The target was a phosphatase PAP2 family protein from Eubacterium, with the sequence: MKNITKFDLKILKKIQKNLCSPALDKVMIGATKLGTAGAVWIGIGGLMMLSKKYRRCGFTLAAAVSFDVFANNILVKNLFHRARPCDVDQTVALKIRRPFGASFPSGHTLTSVTAATVLTLNKKSFGLGAIPLAALISFSRMYLFVHYPSDIAAATALGIGLGSAAYALETKALPAPKEEA

The starting design was a minibinder of 65 residues: SPAANFFMASVRFVEAELGLYDAEAKGRPGDRDGLRRVREAELAVPRAHLEVLKKYREWVADYLQ

Modelled complex:
């Protein structure tokens, strides 16, 4: 087993021993459900598309997250083969359905960081909500024993890159929304 | 409206992805019905994503008017 995976597992097992409780289980299951298939971010994007001021941002958000979901599905089935923590150590009871596909990268983190990046670049105050939500969704994956910290780290870097690229395309391809003063 | 159409296509794409996760979780070795459900869900995901792309183009066209 690679040294980075051994280190990652030590972190995950400390979470299991020191943080798990029935109350926190419920919070983390809820948080992870919000991020499944990018659902919360697509919902936010849809609501923002109702606003004349924010419709460009909302559209970009939903489009980028939809692309990430599709691309991550290809990555976890075809390109990467890392076994998940829950597949390596089955003595830890799973609190959610066993996820299918490779551990690397984290789809929940990828979509959430992409979303937080698009939102923050559009308006910095959106980051005050989006970044903590992305962090919560990402932490839920470690808490629930389905991703390694290094999966989360890699997905964060990729999500910043994809979110920045989506924002660049937004600003180059779509004129700023018309807003009557 | 183009915005509603794009949003609904995105919702259907999320539903297709959730359907694939569910089919994969219920699959069993040697279960031909389970394998058929996974294969059907695997085809539904790219079909739903193509609809997102179609509504993407329609929304952009409307936005640029």
């Amino acid at each position: 087993m690679k040294n980075i995976t051994k280190f990652d597992l030590k972190i995950l097992k400390k979470i299991q021993k020191n943080l798990c409780s029935p109350a926190l289980d419920k919070v983390m299951i809820g948080a992870t459900k919000l991020g499944t298939a990018g659902a919360v971010w697509i919902g936010i994007g849809g609501l923002m598309m109702l606003s004349k001021k924010y419709r460009r941002c909302g559209f970009t958000l939903a489009a980028a997250v939809s692309f990430d979901v599709f691309a991550n599905n290809i990555l976890v089935k075809n390109l990467f083969h890392r076994a998940r923590p829950c597949d390596v150590d089955q003595t830890v009871a799973l609190k959610i359905r066993r996820p299918f596909g490779a551990s690397f990268p984290s789809g929940h983190t990828l979509t959430s960081v992409t979303a937080a990046t698009v939102l923050t670049l559009n308006k910095k105050s959106f980051g005050l909500g989006a970044i903590p939500l992305a962090a919560l969704i990402s932490f839920s994956r470690m808490y629930l024993f389905v991703h390694y910290p290094s999966d989360i780290a890699a997905a964060t870097a990729l999500g910043i890159g994809l979110g920045s690229a989506a924002y660049a395309l937004e600003t180059k391809a779509l004129p700023a929304p018309k807003e009557e003063a | 409206s183009p915005a509603a159409n794009f949003f609904m296509a995105s919702v259907r794409f999320v539903e297709a992805e959730l359907g694939l996760y569910d089919a994969e979780a219920k699959g069993r070795p040697g279960d031909r019905d389970g394998l058929r459900r996974v294969r059907e869900a695997e085809l539904a995901v790219p079909r739903a994503h193509l609809e997102v792309l179609k509504k993407y183009r329609e929304w952009v066209a409307d936005y640029l008017q």

The site was largely helical. Target residues Met49, Phe59, Ala62 and Ala63 formed a hydrophobic patch that continued past Ser66 to Val69 and Phe70, while loops supplied Thr36, Ala37, Lys77, Arg97, Phe100 and Pro175. The binder met this surface with two helices. All structures and effects on binding described here were computed, and none was measured.

In the first round, the binder received two mutations, phenylalanine 6 to alanine and leucine 64 to methionine. Predicted binding was essentially unchanged. Phe6, on the first helix, had rested against target Met49, Phe59, Ala62 and Ala63, whereas alanine only grazed target Ile42. Met64 gave up target Pro175 for a faint contact with Ala173. The binder shifted toward target Thr36 and Ala39, which may have offset these losses. The starting sequence remained the working design.

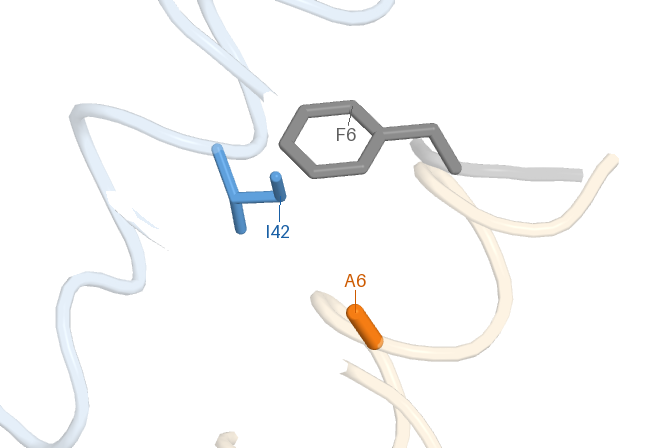
Phenylalanine 6 to alanine near target Ile42, with the old binder laid onto the new pose, the old side chain in gray, the new in orange and the target in blue. In every panel, a dashed line is a polar contact in that particular model; the discussion ignores those that don't recur across predictions.

Once tyrosine 56 to leucine and tryptophan 59 to alanine were introduced, the modelled interaction weakened greatly. On the second helix, Leu56 kept the tyrosine's contacts with target Phe59 and Ala63 and added Met49 and Ala62, while Ala59 lost target Met49 and Arg55. The pose moved, drawing binder Phe6 off part of its patch. Neither mutation could be blamed alone, and both were discarded.

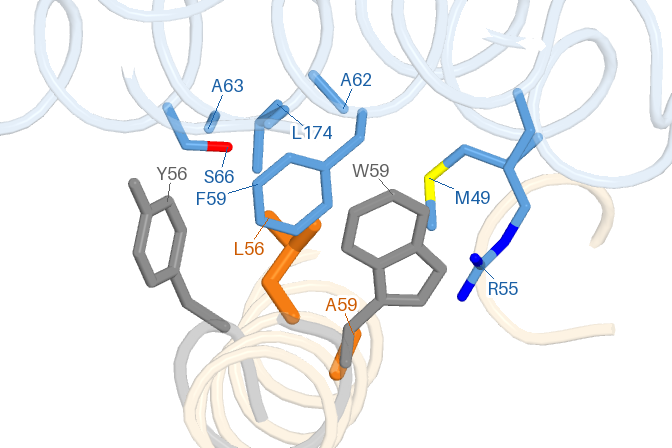
Tyrosine 56 to leucine and tryptophan 59 to alanine, with target Met49, Arg55, Phe59, Ala62 and Ala63.

Leucine 20 to phenylalanine with tyrosine 21 to glutamine was predicted to favor complex formation. Leu20 had only brushed target Asn73 and Lys77, but the larger ring settled against the lysine, whose methylene chain offers a nonpolar surface. Gln21 retained little of the tyrosine's contact with target Thr36, and binder His49 gained target Phe67. The added packing may explain the gain, and both mutations entered the working design.

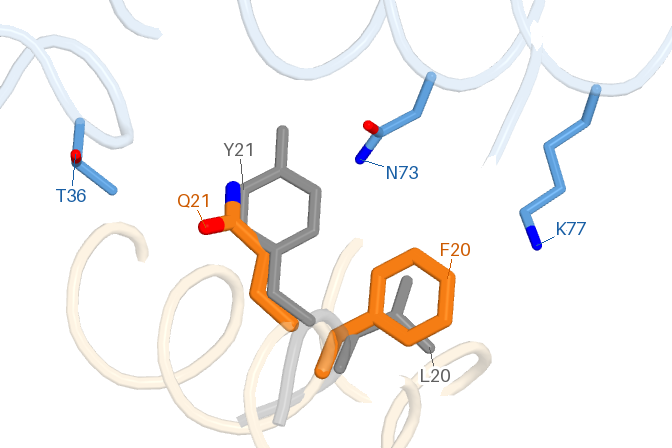
Leucine 20 to phenylalanine and tyrosine 21 to glutamine, with target Thr36, Asn73 and Lys77.

The fourth round changed phenylalanine 6 to histidine and phenylalanine 13 to tyrosine. The outcome was a steep decline in predicted binding. His6 kept target Met49 and Phe59 but lost Ala62 and Ala63. Tyr13 stayed against target Ser66 and Val69, but exchanged packing with Phe70 for a hydrogen bond to its backbone. Both mutations placed polar groups on a mostly hydrophobic surface, probably at a cost in desolvation.

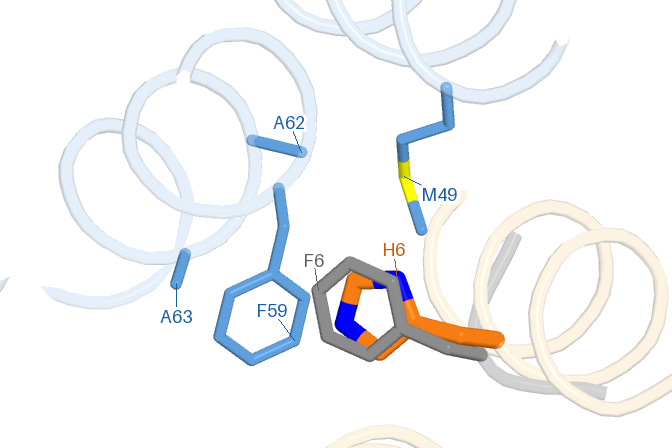
Phenylalanine 6 to histidine, with target Met49, Phe59, Ala62 and Ala63.

With glutamine 21 to methionine and glutamate 24 to leucine in place, the computed interaction weakened. Met21 restored fuller contact with target Thr36, and Leu24 lay against target Phe100 as the glutamate had, but binder His49 lost target Phe67. Removing a negative charge near target Lys77, the salt-bridge partner of Glu24 in the starting design, may have contributed.

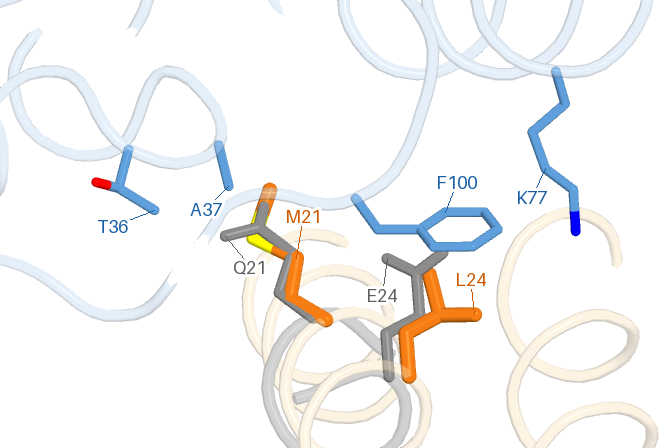
Glutamine 21 to methionine and glutamate 24 to leucine, with target Thr36, Ala37, Lys77 and Phe100.

Glutamate 17 to tyrosine with tyrosine 63 to arginine strongly disfavored complex formation in the prediction. Glu17 had touched target Ala37 and Val69 and hydrogen bonded to Asn73. Tyr63 had lain against target Arg55, Arg56, Leu174 and Pro175, with a hydrogen bond to the proline backbone. The variant could not be placed reliably, so repulsion between Arg63 and the target arginines remained a conjecture.

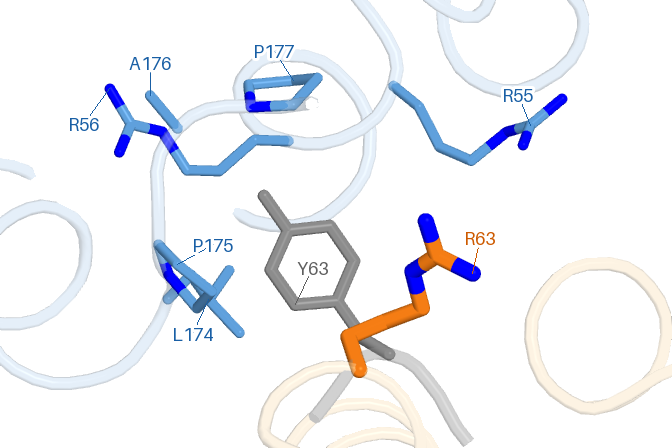
Tyrosine 63 to arginine, with target Arg55, Arg56, Leu174 and Pro175.

The next mutations were phenylalanine 6 to leucine and glutamate 24 to leucine. Predicted binding fell sharply. Like histidine, Leu6 reached target Met49 and Phe59 but not Ala62 or Ala63, suggesting that hydrophobicity alone did not replace the phenyl ring. Leu24 still met target Phe100 but lacked the charge. Binder Val14 and His49 also lost contacts, so the cost may have been spread across the interface.

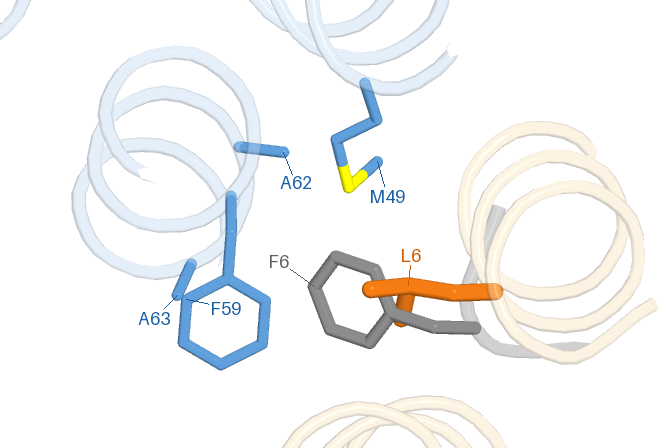
Phenylalanine 6 to leucine, with target Met49, Phe59, Ala62 and Ala63.

After phenylalanine 6 to tryptophan and valine 52 to leucine were introduced, the modelled interaction weakened. The indole reached target Ile42 and Gly46 but left Phe59 and Ala63, while binder Phe7 and Val14 lost their contacts with target Gly46 and Ile42, respectively. The larger ring thus appeared to displace its neighbors. Position 52 only skimmed target Ser66 with either side chain.

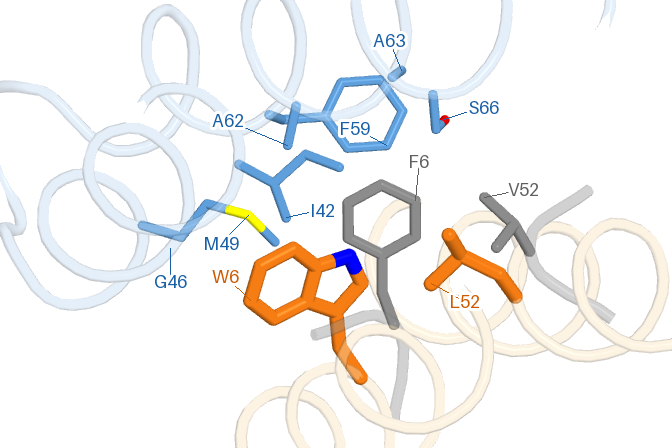
Phenylalanine 6 to tryptophan and valine 52 to leucine, with target Ile42, Gly46, Met49, Phe59 and Ser66.

Proline 46 to isoleucine with tryptophan 59 to alanine was expected to favor complex formation. Pro46 had scarcely reached target Phe70, whereas Ile46 engaged both Phe70 and Ile74, and removing a proline may also have steadied the second helix. Ala59 preserved contact with target Phe59, indicating that the indole was dispensable in this setting. Binder Tyr63 traded target Arg55 and Arg56 for Phe59. Both mutations were carried forward.

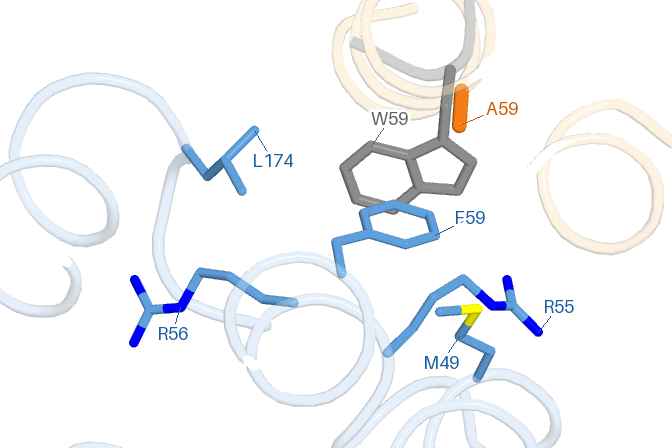
Tryptophan 59 to alanine, with target Met49, Arg55, Arg56, Phe59 and Leu174.

In the tenth round, glutamate 24 to valine was paired with leucine 64 to phenylalanine. The result was a decline in computed binding. Phe64 extended the leucine's contact with target Pro175 to Ala173 and Leu174, and Val24 kept target Phe100. These contacts did not explain the decline, although the acidic group at position 24 had again been removed.

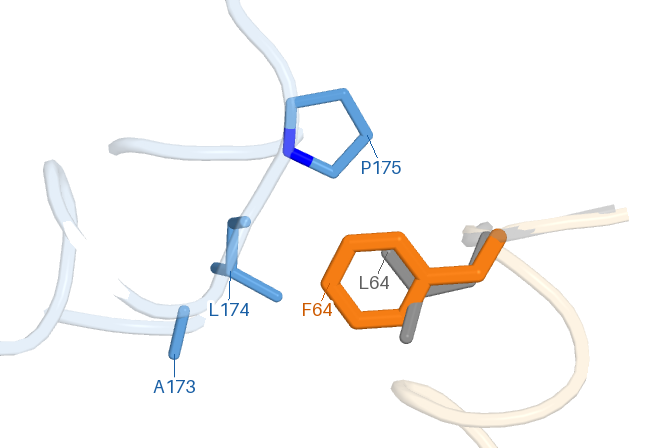
Leucine 64 to phenylalanine, with target Ala173, Leu174 and Pro175.

Once glutamate 24 to aspartate and alanine 59 to leucine were made, the predicted interaction weakened severely. Glu24 had contacted target Phe100, and Ala59 target Phe59, but the variant yielded no dependable structure for comparison. Aspartate retains the charge on a shorter chain, and position 59 had previously accommodated a residue larger than leucine, so the cause remained unclear.

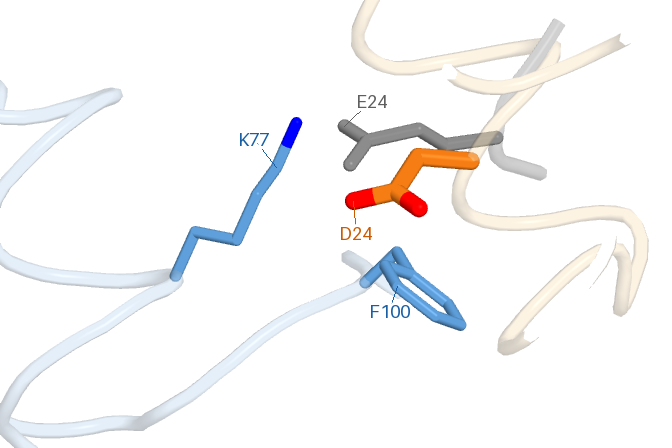
Glutamate 24 to aspartate, with target Lys77 and Phe100.

Glutamate 17 to valine with tyrosine 63 to glutamate was predicted to disfavor complex formation strongly. The bound arrangement was uncertain. Valine could not reproduce the hydrogen bond from Glu17 to target Asn73, and Glu63 put a charge where a ring had covered target Phe59, Leu174 and Pro175. This round did not separate the two effects.

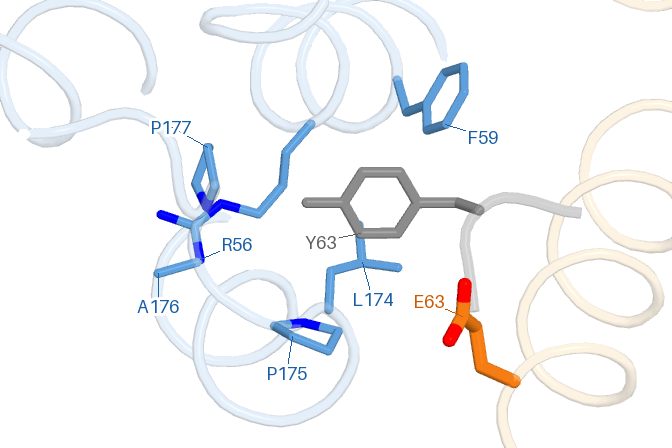
Tyrosine 63 to glutamate, laid onto the earlier design's pose, with target Arg56, Phe59, Leu174 and Pro175.

The binder was next given phenylalanine 7 to aspartate and glutamate 17 to aspartate. Modelled binding showed no clear change. Asp7 kept only slight contact with target Ile42 and Gly46, where the ring had rested, while Asp17 preserved contacts with target Ala37 and Val69 and the hydrogen bond to Asn73. New packing by binder Val14 and Leu18 may have compensated for the missing ring. Neither mutation was retained.

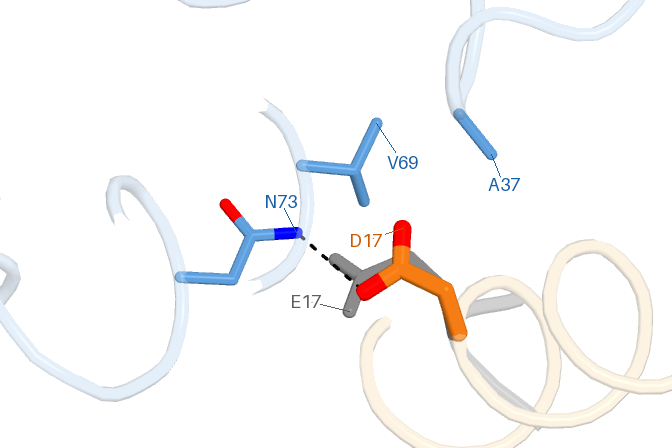
Glutamate 17 to aspartate, with target Ala37, Val69 and Asn73.

When histidine 49 to phenylalanine and tyrosine 63 to glutamate were introduced, the computed interaction became much weaker. His49 had lain against target Ser66, Phe67 and Phe70, and Tyr63 had hydrogen bonded to the backbone of target Pro175. No trustworthy placement emerged for their replacements. Every variant lacking Tyr63 behaved this way, which implicated the tyrosine, although it was never mutated alone.

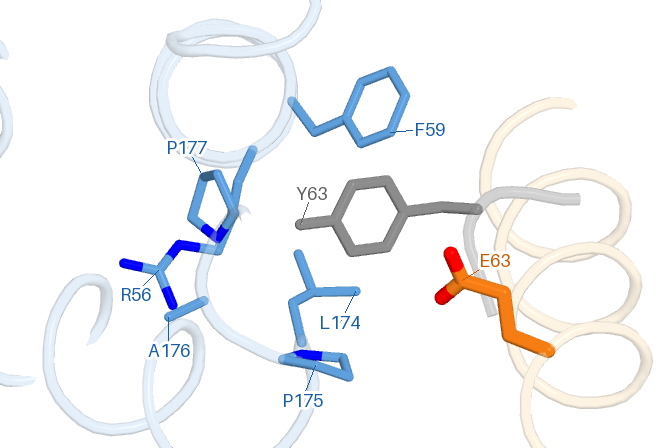
Tyrosine 63 to glutamate, superposed on the earlier design's pose, beside target Arg56, Phe59, Leu174 and Pro175.

Valine 14 to isoleucine with glutamate 24 to tryptophan left predicted complex formation largely unaffected. Ile14 firmed up the valine's marginal contacts with target Ala39 and Ile42, and Trp24 stayed against target Phe100. The acid at position 24 was therefore not indispensable, perhaps because extra packing balanced its loss. The working design stayed as it was.

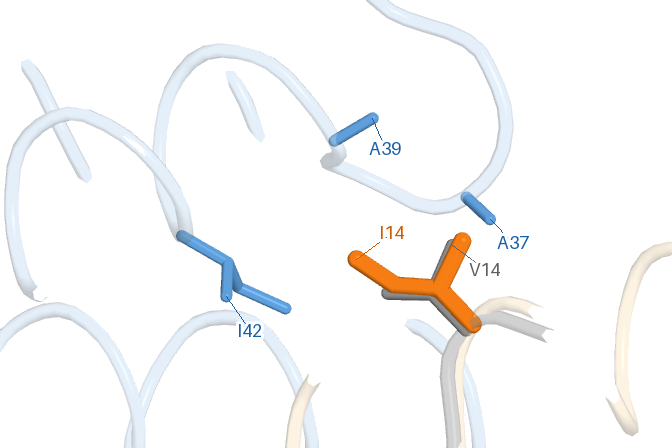
Valine 14 to isoleucine, with target Ala37, Ala39 and Ile42.

The sixteenth round combined glutamate 17 to valine with glycine 27 to leucine. The outcome was an improvement in predicted binding. Val17 lost the hydrogen bond to target Asn73 but kept Ala37 and Val69, nonpolar partners that plausibly suit valine. Binder Phe20 now met target Asn73, and binder Ser10 and Val14 gained target Ile42. Position 27, in a loop, made no stable target contact before or after, although an indirect contribution was possible. Both mutations were kept, and the result pointed to Glu63 as the likelier liability in the earlier pairing with Val17.

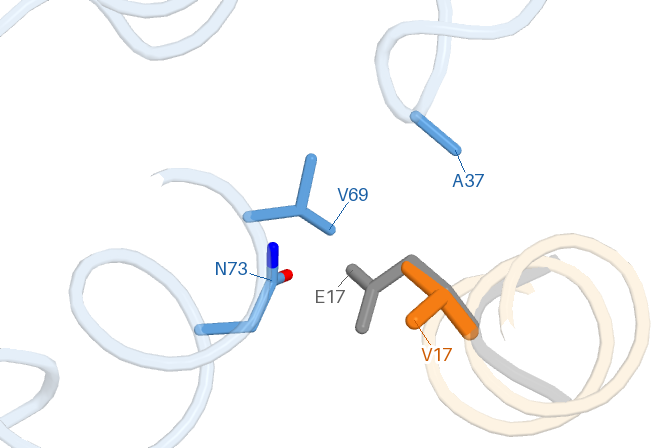
Glutamate 17 to valine, with target Ala37, Val69 and Asn73.

Phenylalanine 13 to proline with alanine 59 to glycine was computed to disfavor complex formation heavily. Phe13 had spanned target Ser66, Val69 and Phe70, whereas proline made no lasting contact, and Gly59 nearly lost touch with target Phe59. Both replacements also tend to destabilize helices, which may have compounded the loss of packing. Neither was adopted.

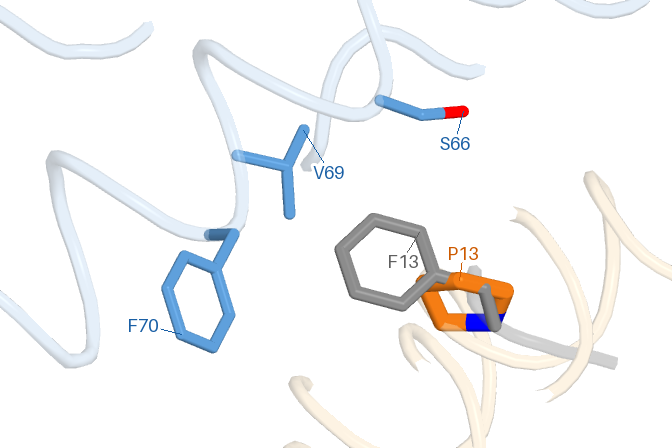
Phenylalanine 13 to proline, with target Ser66, Val69 and Phe70.

The best design overall came from the sixteenth round and carried Val17, Phe20, Gln21, Leu27, Ile46 and Ala59. It was predicted to bind far better than the start, with a confidently modelled interface, and had the sequence: SPAANFFMASVRFVEAVLGFQDAEAKLRPGDRDGLRRVREAELAVIRAHLEVLKKYREAVADYLQ

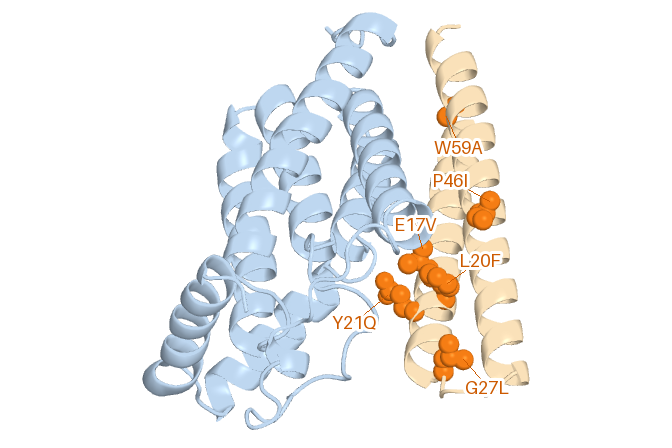
The final complex, with the target in pale blue, the binder in pale orange and side chains that differ from the start as orange spheres.

Taken together, the predictions favored a mostly hydrophobic face on two intact helices, although paired mutations left individual preferences as inferences. On the first helix, they favored phenylalanine at position 6 for the patch around target Phe59, at 13 for target Val69 and Phe70, and at 20 near target Asn73. A compact valine suited position 17, while binder Asp22 and Glu24 formed salt bridges with target Arg97 and Lys77, respectively. On the second helix, the predictions favored isoleucine at 46 against target Phe70 and Ile74, tyrosine at 56 beside target Phe59, and especially tyrosine at 63 against target Pro175, while alanine sufficed at 59. They disfavored charged residues at 63, more polar rings at 6 and 13, leucine or tryptophan at 6, aliphatic residues at 24, and helix-breaking residues within the binding face.